The target is an aspartate aminotransferase family protein from Actinomycetota, possibly a single domain of it: MEQTLAVAAGAEEAIGRLDYVEMVRPRQLSVVTFRRIGWTPQEYQEWSESLLRAHFAFVTPTRHGEETVARFAIVNPRTTREDIVAILETMA

The starting binder is a nanobody, numbered sequentially along its chain: QVQLQESGGGLVQPGGSLRLSCAASGSDLDFLMEGWYRQVPGKERELVATIFARGGTMFADSARGRFTISRGNAKNTVYLQMNNLKPEDTAVYYCWSISREDRSRPTWGQGTQVTVSS

Computed backbone of the complex, before any changes:
């Protein structure tokens, strides 16, 4: 639990340094909700499918109001900050 | 209906560089993702790098920081730039792709040999 919260805080920090993503709202425990600036719902779905097909990550787009956004729910204690940064690089 | 052709493999000394190319031809060249796998004889193919439809990238840990992947807009070509090559990078490198329209199976190239040796 404590490791997943630290990784989630690191994810929030990493998103803040990138110019192509931004937080949708402040982090809630281990849940990080953010957007890829300029993406349509189709782009999120294709991205999520691509990560799954590559056996790289399971990241499912979600809704925030009427907008499709990305969400990390960091519940696996083996998830690392490097894993999160690598996922964010797939979104550039 | 997609065909992939790798080029740029060869023999290189440790510390050297190579640039692999993967040229795509045929119909349905609107790709969801493209990339590179490699295979050492007797082992399973392993992922090296992927580039996604919008330009994001993904790398195996062994390649991160040494390799880059990019797309040439003019030629439907994907490049793998490999720097600081090591003997363990010796393998057959395969390019692969998944078209956005036909997602049922990846298309694979024929492979190009990369050998890193003194």
């Amino acid at each position: 639990m404590e490791q997943t919260l630290a990784v989630a805080a690191g994810a929030e920090e990493a998103i803040g340094r990138l110019d192509y993503v931004e937080m949708v709202r402040p982090r809630q425990l281990s849940v990080v909700t953010f957007r890829r600036i300029g993406w349509t719902p189709q782009e999120y779905q294709e991205w999520s499918e691509s990560l799954l097909r590559a056996h790289f990550a399971f990241v499912t787009p979600t809704r925030h109001g009427e907008e499709t956004v990305a969400r990390f729910a960091i519940v696996n204690p083996r998830t690392t900050r490097e894993d999160i940064v690598a996922i964010l690089e797939t979104m550039a | 209906q997609v065909q992939l052709q790798e080029s740029g493999g060869g023999l290189v000394q440790p510390g050297g560089s190579l640039r692999l190319s993967c040229a795509a031809s045929g119909s349905d060249l609107d790709f969801l993702m493209e990339g590179w796998y490699r295979q050492v004889p007797g082992k399973e193919r392993e992922l090296v790098a992927t580039i996604f439809a919008r330009g994001g990238t993904m790398f195996a840990d062994s390649a991160r920081g040494r390799f880059t992947i990019s797309r040439g807009n003019a030629k439907n070509t994907v490049y793998l730039q490999m720097n600081n090559l090591k003997p363990e990078d010796t393998a057959v490198y395969y390019c692969w792709s998944i078209s956005r329209e036909d997602r049922s199976r990846p298309t694979w190239g024929q492979g190009t040999q990369v050998t890193v040796s003194s």

It sits against two target helices. Binder Leu32 and Met33 in CDR1 rest on target Glu46 and Ser50. In CDR2, Phe52 and Met58 pack around target Thr90, Arg54 forms a salt bridge with Glu43, and the Thr57 backbone hydrogen-bonds to that of Glu89 and Thr90. Framework Arg64 pairs with target Glu89, while CDR3's Arg100 and Arg103 engage the Glu46/Glu49 patch. All structures and binding changes here are computed, and none is confirmed by measurement.

Consider first Gly56Tyr/Arg103Lys. Predicted affinity falls below the baseline, the best design so far, and no reliable pose emerges. Binder Gly56, in CDR2, lies close to target Glu89, Thr90 and Ala92, where a ring may not fit. Lysine keeps the charge of Arg103 but may not span target Glu46 and Glu49 as arginine does.

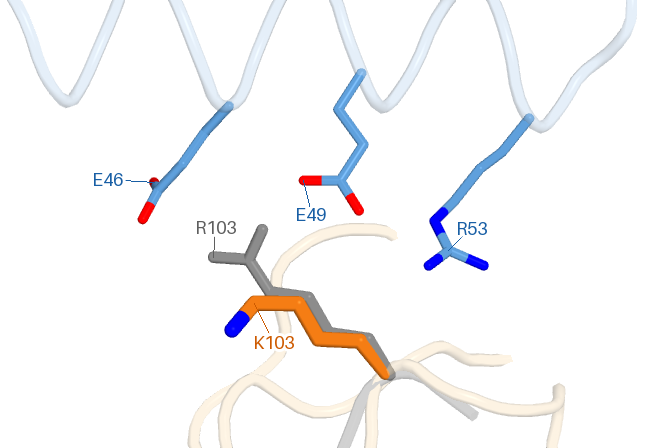
Arg103Lys overlaid on the earlier pose near target Glu46, Glu49 and Arg53, with the old side chain gray, the new one orange and target residues blue. Only one of the repeated predictions is pictured each time, with dashes for its possible hydrogen bonds; some don't hold up in repeat predictions, and the text doesn't count them.

The Gly56Glu/Arg100Gln variant is a weaker predicted binder than the baseline, and its placement is uncertain. It puts an acid near target Glu89 and removes the charge that pairs with target Glu46, so either mutation could be costly.

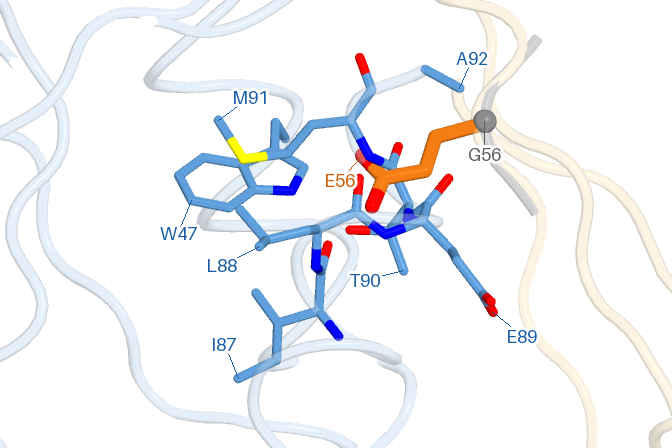
Gly56Glu overlaid on the earlier pose near target Glu89, Thr90 and Ala92.

For modelled binding, Leu32Phe is harmful. The leucine packs against target Glu46, whereas the phenylalanine variant cannot be placed with confidence. The ring may be too bulky for this spot on the helix.

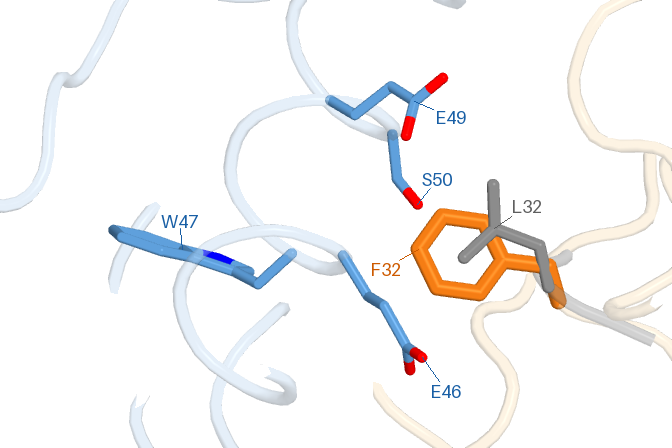
Leu32Phe with target Glu46, Trp47, Glu49 and Ser50.

As a result of Ala53Arg/Ile98Arg, predicted affinity increases greatly, making this the baseline. The contacts do not readily explain it. Binder Arg53 in CDR2 has no steady partner, and Arg98 in CDR3 sits near the like charge of the target's Arg53, which the isoleucine only grazed. Binder Gly56 gains a backbone hydrogen bond to target Ala92, but Arg54 and Arg100 lose packing and Arg64 loses its salt bridge.

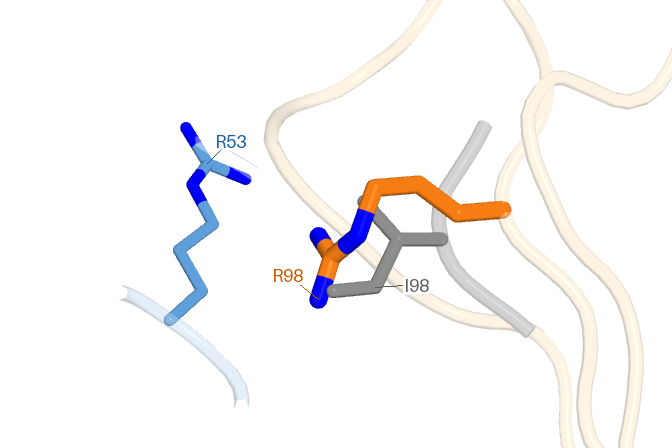
Ile98Arg beside target Arg53.

If Gly56Phe/Arg100Ser is tested, it should come out behind the baseline. The new ring packs on target Ala86, Glu89 and Thr90, but in a different pose and without the backbone bond to Ala92. Binder position 100 has no steady contact before or after, which casts suspicion on the ring.

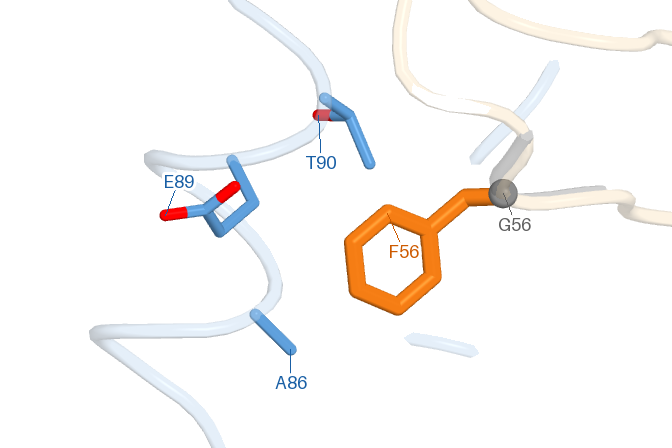
Gly56Phe with target Ala86, Glu89 and Thr90, the old binder overlaid on the new pose.

Consider Met58Ile/Ser99Thr. Computed affinity drops sharply, leaving no dependable pose. Binder Met58 lies across target Leu51, Ala54, Phe56 and Thr90, a largely nonpolar patch that a shorter, branched residue may fill poorly. Ser99 has no steady contact, though its mutation could affect CDR3's shape.

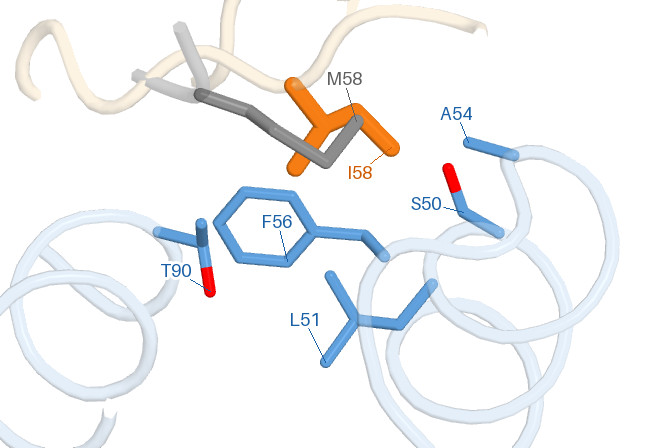
Met58Ile with target Leu51, Ala54, Phe56 and Thr90.

The Leu32Phe/Phe52Tyr variant is predicted to bind far more weakly than the baseline, with no settled placement. Leu32Phe has already fared poorly alone. Tyrosine also adds a hydroxyl where binder Phe52 packs on target Ser50 and Thr90, perhaps without room for it.

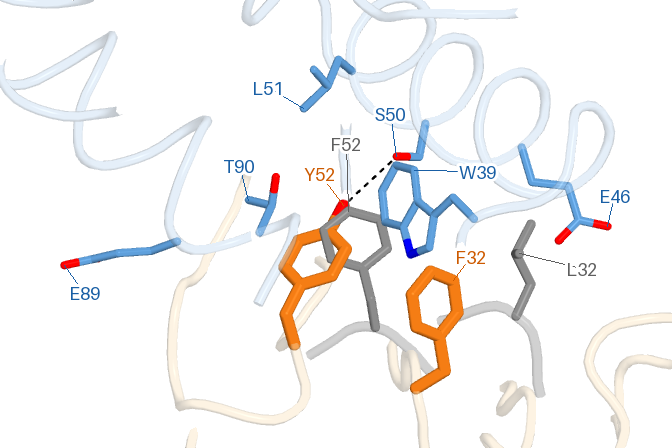
Leu32Phe/Phe52Tyr with target Glu46, Ser50, Leu51 and Thr90.

For predicted binding, Phe59Val/Arg103His is very harmful, and the complex becomes uncertain. Binder Phe59 only brushes target Phe56, but Arg103 forms a salt bridge with target Glu49 and a hydrogen bond involving the backbone at target Arg53. Histidine, shorter and mostly neutral, is unlikely to replace both.

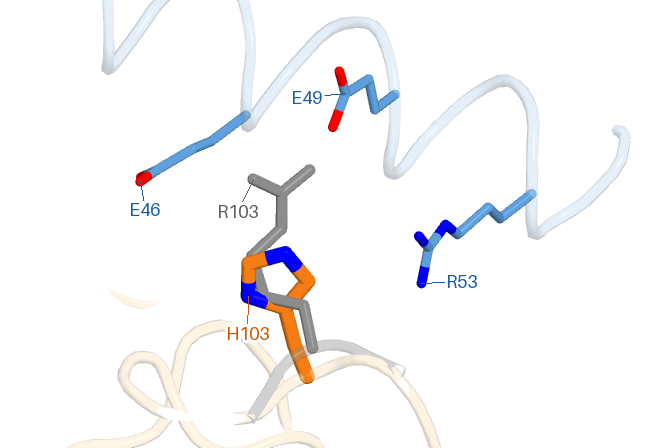
Arg103His overlaid on the earlier pose near target Glu46, Glu49 and Arg53.

With Leu32Glu/Thr57Tyr, modelled affinity decreases steeply and no credible pose remains. An acid replaces the binder leucine resting on target Glu46, inviting repulsion. The tyrosine might also disturb the backbone bonds to target Glu89 and Thr90.

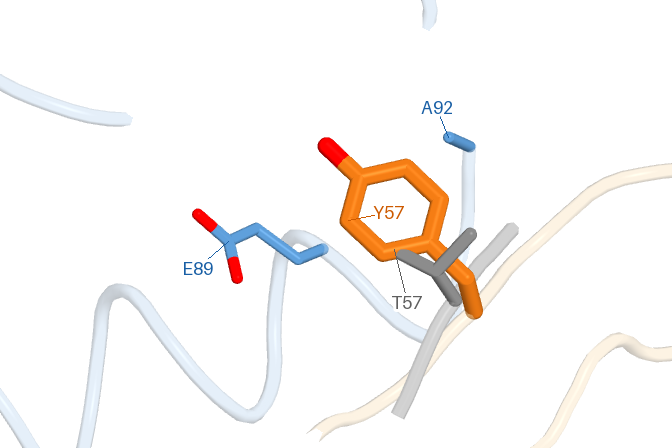
Thr57Tyr with target Glu89 and Ala92.

Leu32Ile is expected to come out ahead of the baseline, and it is carried forward. Both residues pack on target Glu46, so the contacts offer no clear reason. Isoleucine's branching may simply fit this setting better.

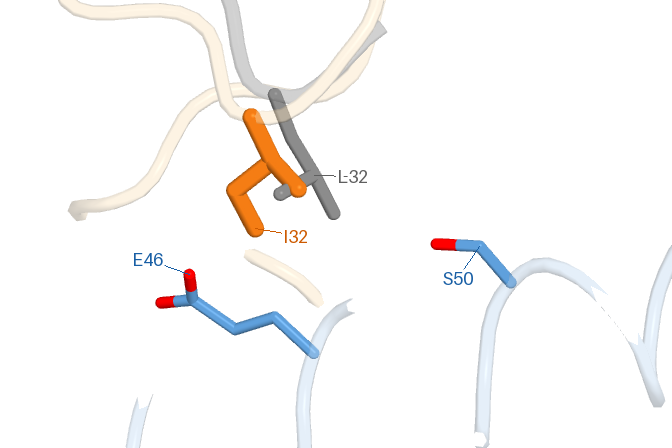
Leu32Ile with target Glu46 and Ser50.

Consider Phe52Tyr/Phe59Val. Predicted affinity is greatly lowered, and the binder cannot be reliably positioned. The mutations alter the ring packed on target Ser50, Leu51 and Thr90 and remove the one skimming target Phe56. Each has appeared in another losing pair, but neither is tested alone.

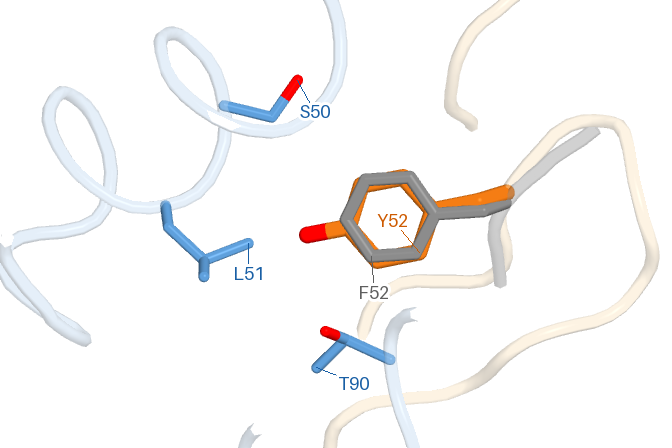
Phe52Tyr overlaid on the earlier pose near target Ser50, Leu51 and Thr90.

The Gly56Ala variant is a far weaker binder in the model, with no trustworthy pose. The glycine bonds backbone to backbone with target Ala92. Since one added methyl group does this much harm, the position probably needs glycine's small size or its freedom to adopt unusual backbone angles.

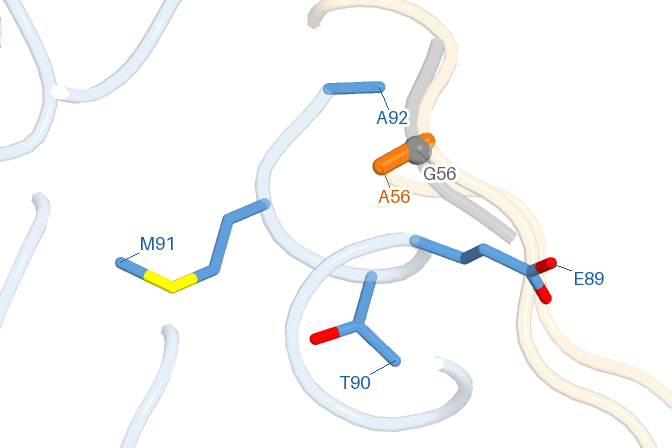
Gly56Ala overlaid on the earlier pose near target Glu89, Thr90, Met91 and Ala92.

For computed binding, Gly56Arg/Met58His is severely harmful, and the pose is unresolved. Losing the glycine could be enough, even with an opposite charge brought near target Glu89. Histidine also puts a polar ring where methionine covers target Leu51, Ala54, Phe56 and Thr90.

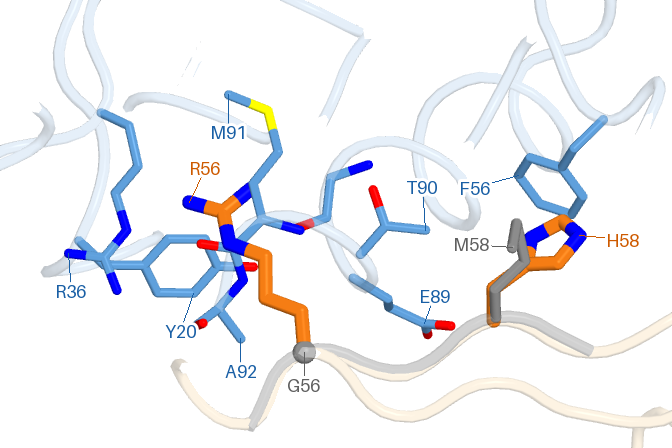
Gly56Arg/Met58His overlaid on the earlier pose near target Phe56, Glu89, Thr90 and Ala92.

As a result of Gly56Asn/Thr57Phe, predicted affinity decreases greatly, again without a convincing pose. Both binder positions make backbone bonds, to target Ala92 and to Glu89 and Thr90. Asparagine can often stand in for glycine in turns, but it does not suffice in this pair.

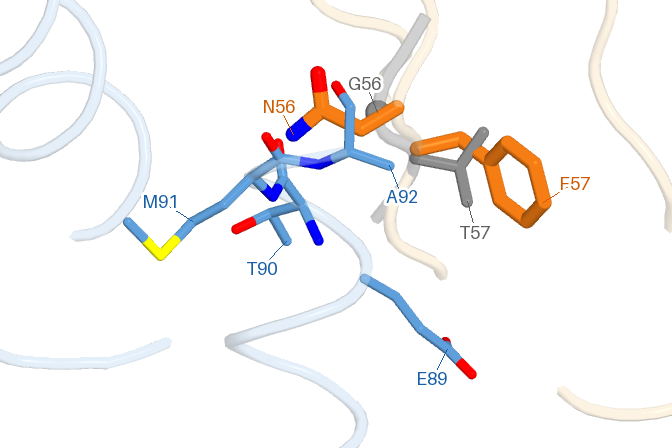
Gly56Asn/Thr57Phe overlaid on the earlier pose near target Glu89, Thr90 and Ala92.

If Arg54Trp/Pro106Asp is tested, it should come out ahead, so it becomes the baseline. Binder Arg54 pairs with target Glu43, packs on Trp39 and bonds to the Gly38 backbone, but sits near the like charge of Arg36. Tryptophan packs on target Trp39, Glu46 and Trp47 and hydrogen-bonds to the Thr90 backbone. Binder Arg53 now forms salt bridges with Glu43 and Glu46, while Met58 slips off target Leu51. Position 106 in CDR3 has no steady contact either way, so the aromatic packing and new charge pairing are the likelier cause, though neither mutation is isolated.

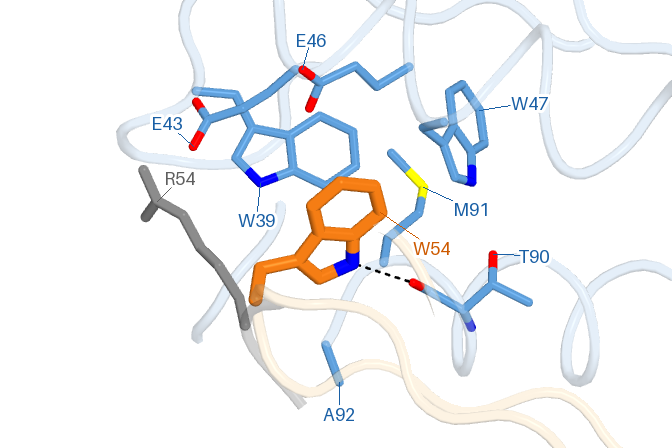
Arg54Trp with target Trp39, Glu43, Glu46, Trp47 and Thr90.

Consider Ile32Leu/Thr57Leu. Predicted affinity is raised, and both mutations are kept. The restored Leu32 still rests on target Glu46. Leu57 retains the backbone bonds to target Glu89 and Thr90 and adds packing on Glu89, as does binder Phe59. Binder Arg53 and Trp54 gain packing on target Glu43, while Arg98 loses packing on target Arg53 and Arg100 its bridge to Glu46. Because isoleucine earlier beat leucine at 32, Leu57 is the more plausible source of the gain.

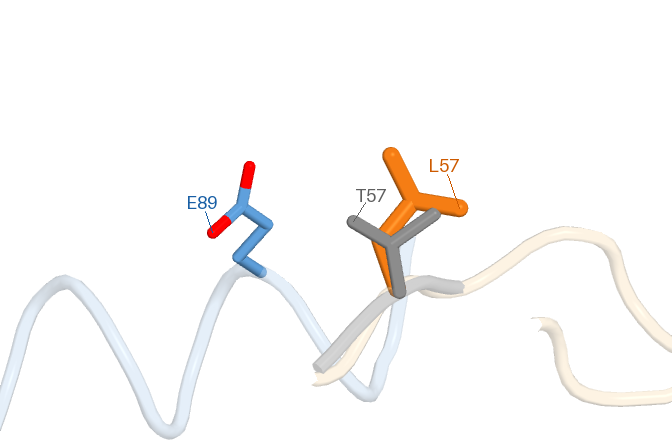
Thr57Leu beside target Glu89.

The Asp106Glu variant is predicted to bind about as well as the baseline, which stays in place. The aspartate only grazes target Arg53, and the longer glutamate finds no steady partner. Binder Arg53 loses its packing on target Glu43, with little apparent effect.

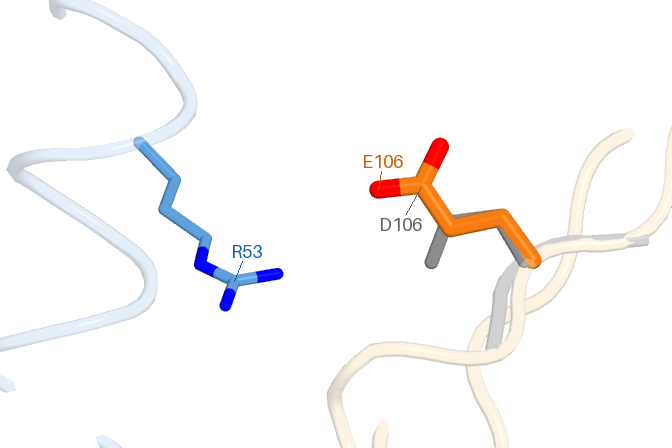
Asp106Glu with target Arg53.

The best design carries Ala53Arg/Arg54Trp/Thr57Leu/Ile98Arg/Pro106Asp. It has a confidently modelled interface and is predicted to bind far better than the start: QVQLQESGGGLVQPGGSLRLSCAASGSDLDFLMEGWYRQVPGKERELVATIFRWGGLMFADSARGRFTISRGNAKNTVYLQMNNLKPEDTAVYYCWSRSREDRSRDTWGQGTQVTVSS

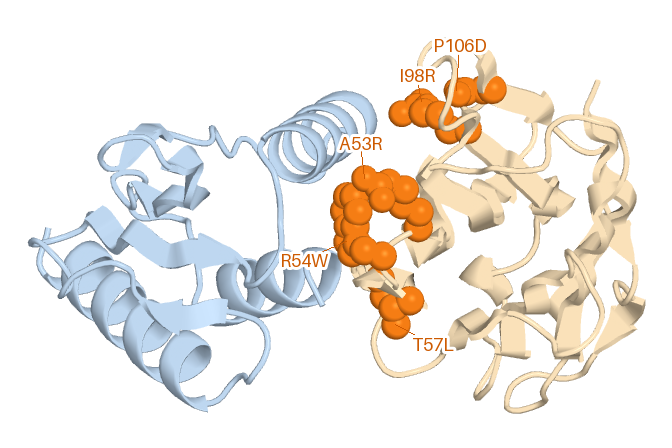
The final complex, with the target pale blue, the binder pale orange and side chains that differ from the start as orange spheres.

Against this target, the predictions favor an interface built on CDR2. Binder Gly56 and Leu57 supply backbone bonds to target Ala92, Glu89 and Thr90, with the leucine also covering Glu89. Around them, the favored side chains are large and hydrophobic: Phe52 on target Ser50, Leu51 and Thr90, flexible Met58 on the Leu51/Ala54/Phe56 patch, and Trp54 against target Trp39 and Trp47. In CDR1, position 32 suits leucine or isoleucine against target Glu46.

The target's acids are best met by arginines, with binder Arg53 at Glu43 and Glu46, Arg103 at Glu49 and Arg64 at Glu89. Binder Arg98 comes with the large predicted gain but has no clear role, and either acid serves at 106.

The clearest things to avoid are any side chain at binder position 56 and phenylalanine at 32. The predictions also lean against an acid at 32, aromatic rings at 57, tyrosine at 52, valine at 59 and replacing Met58 or Arg103, although these warnings rest only on paired mutations.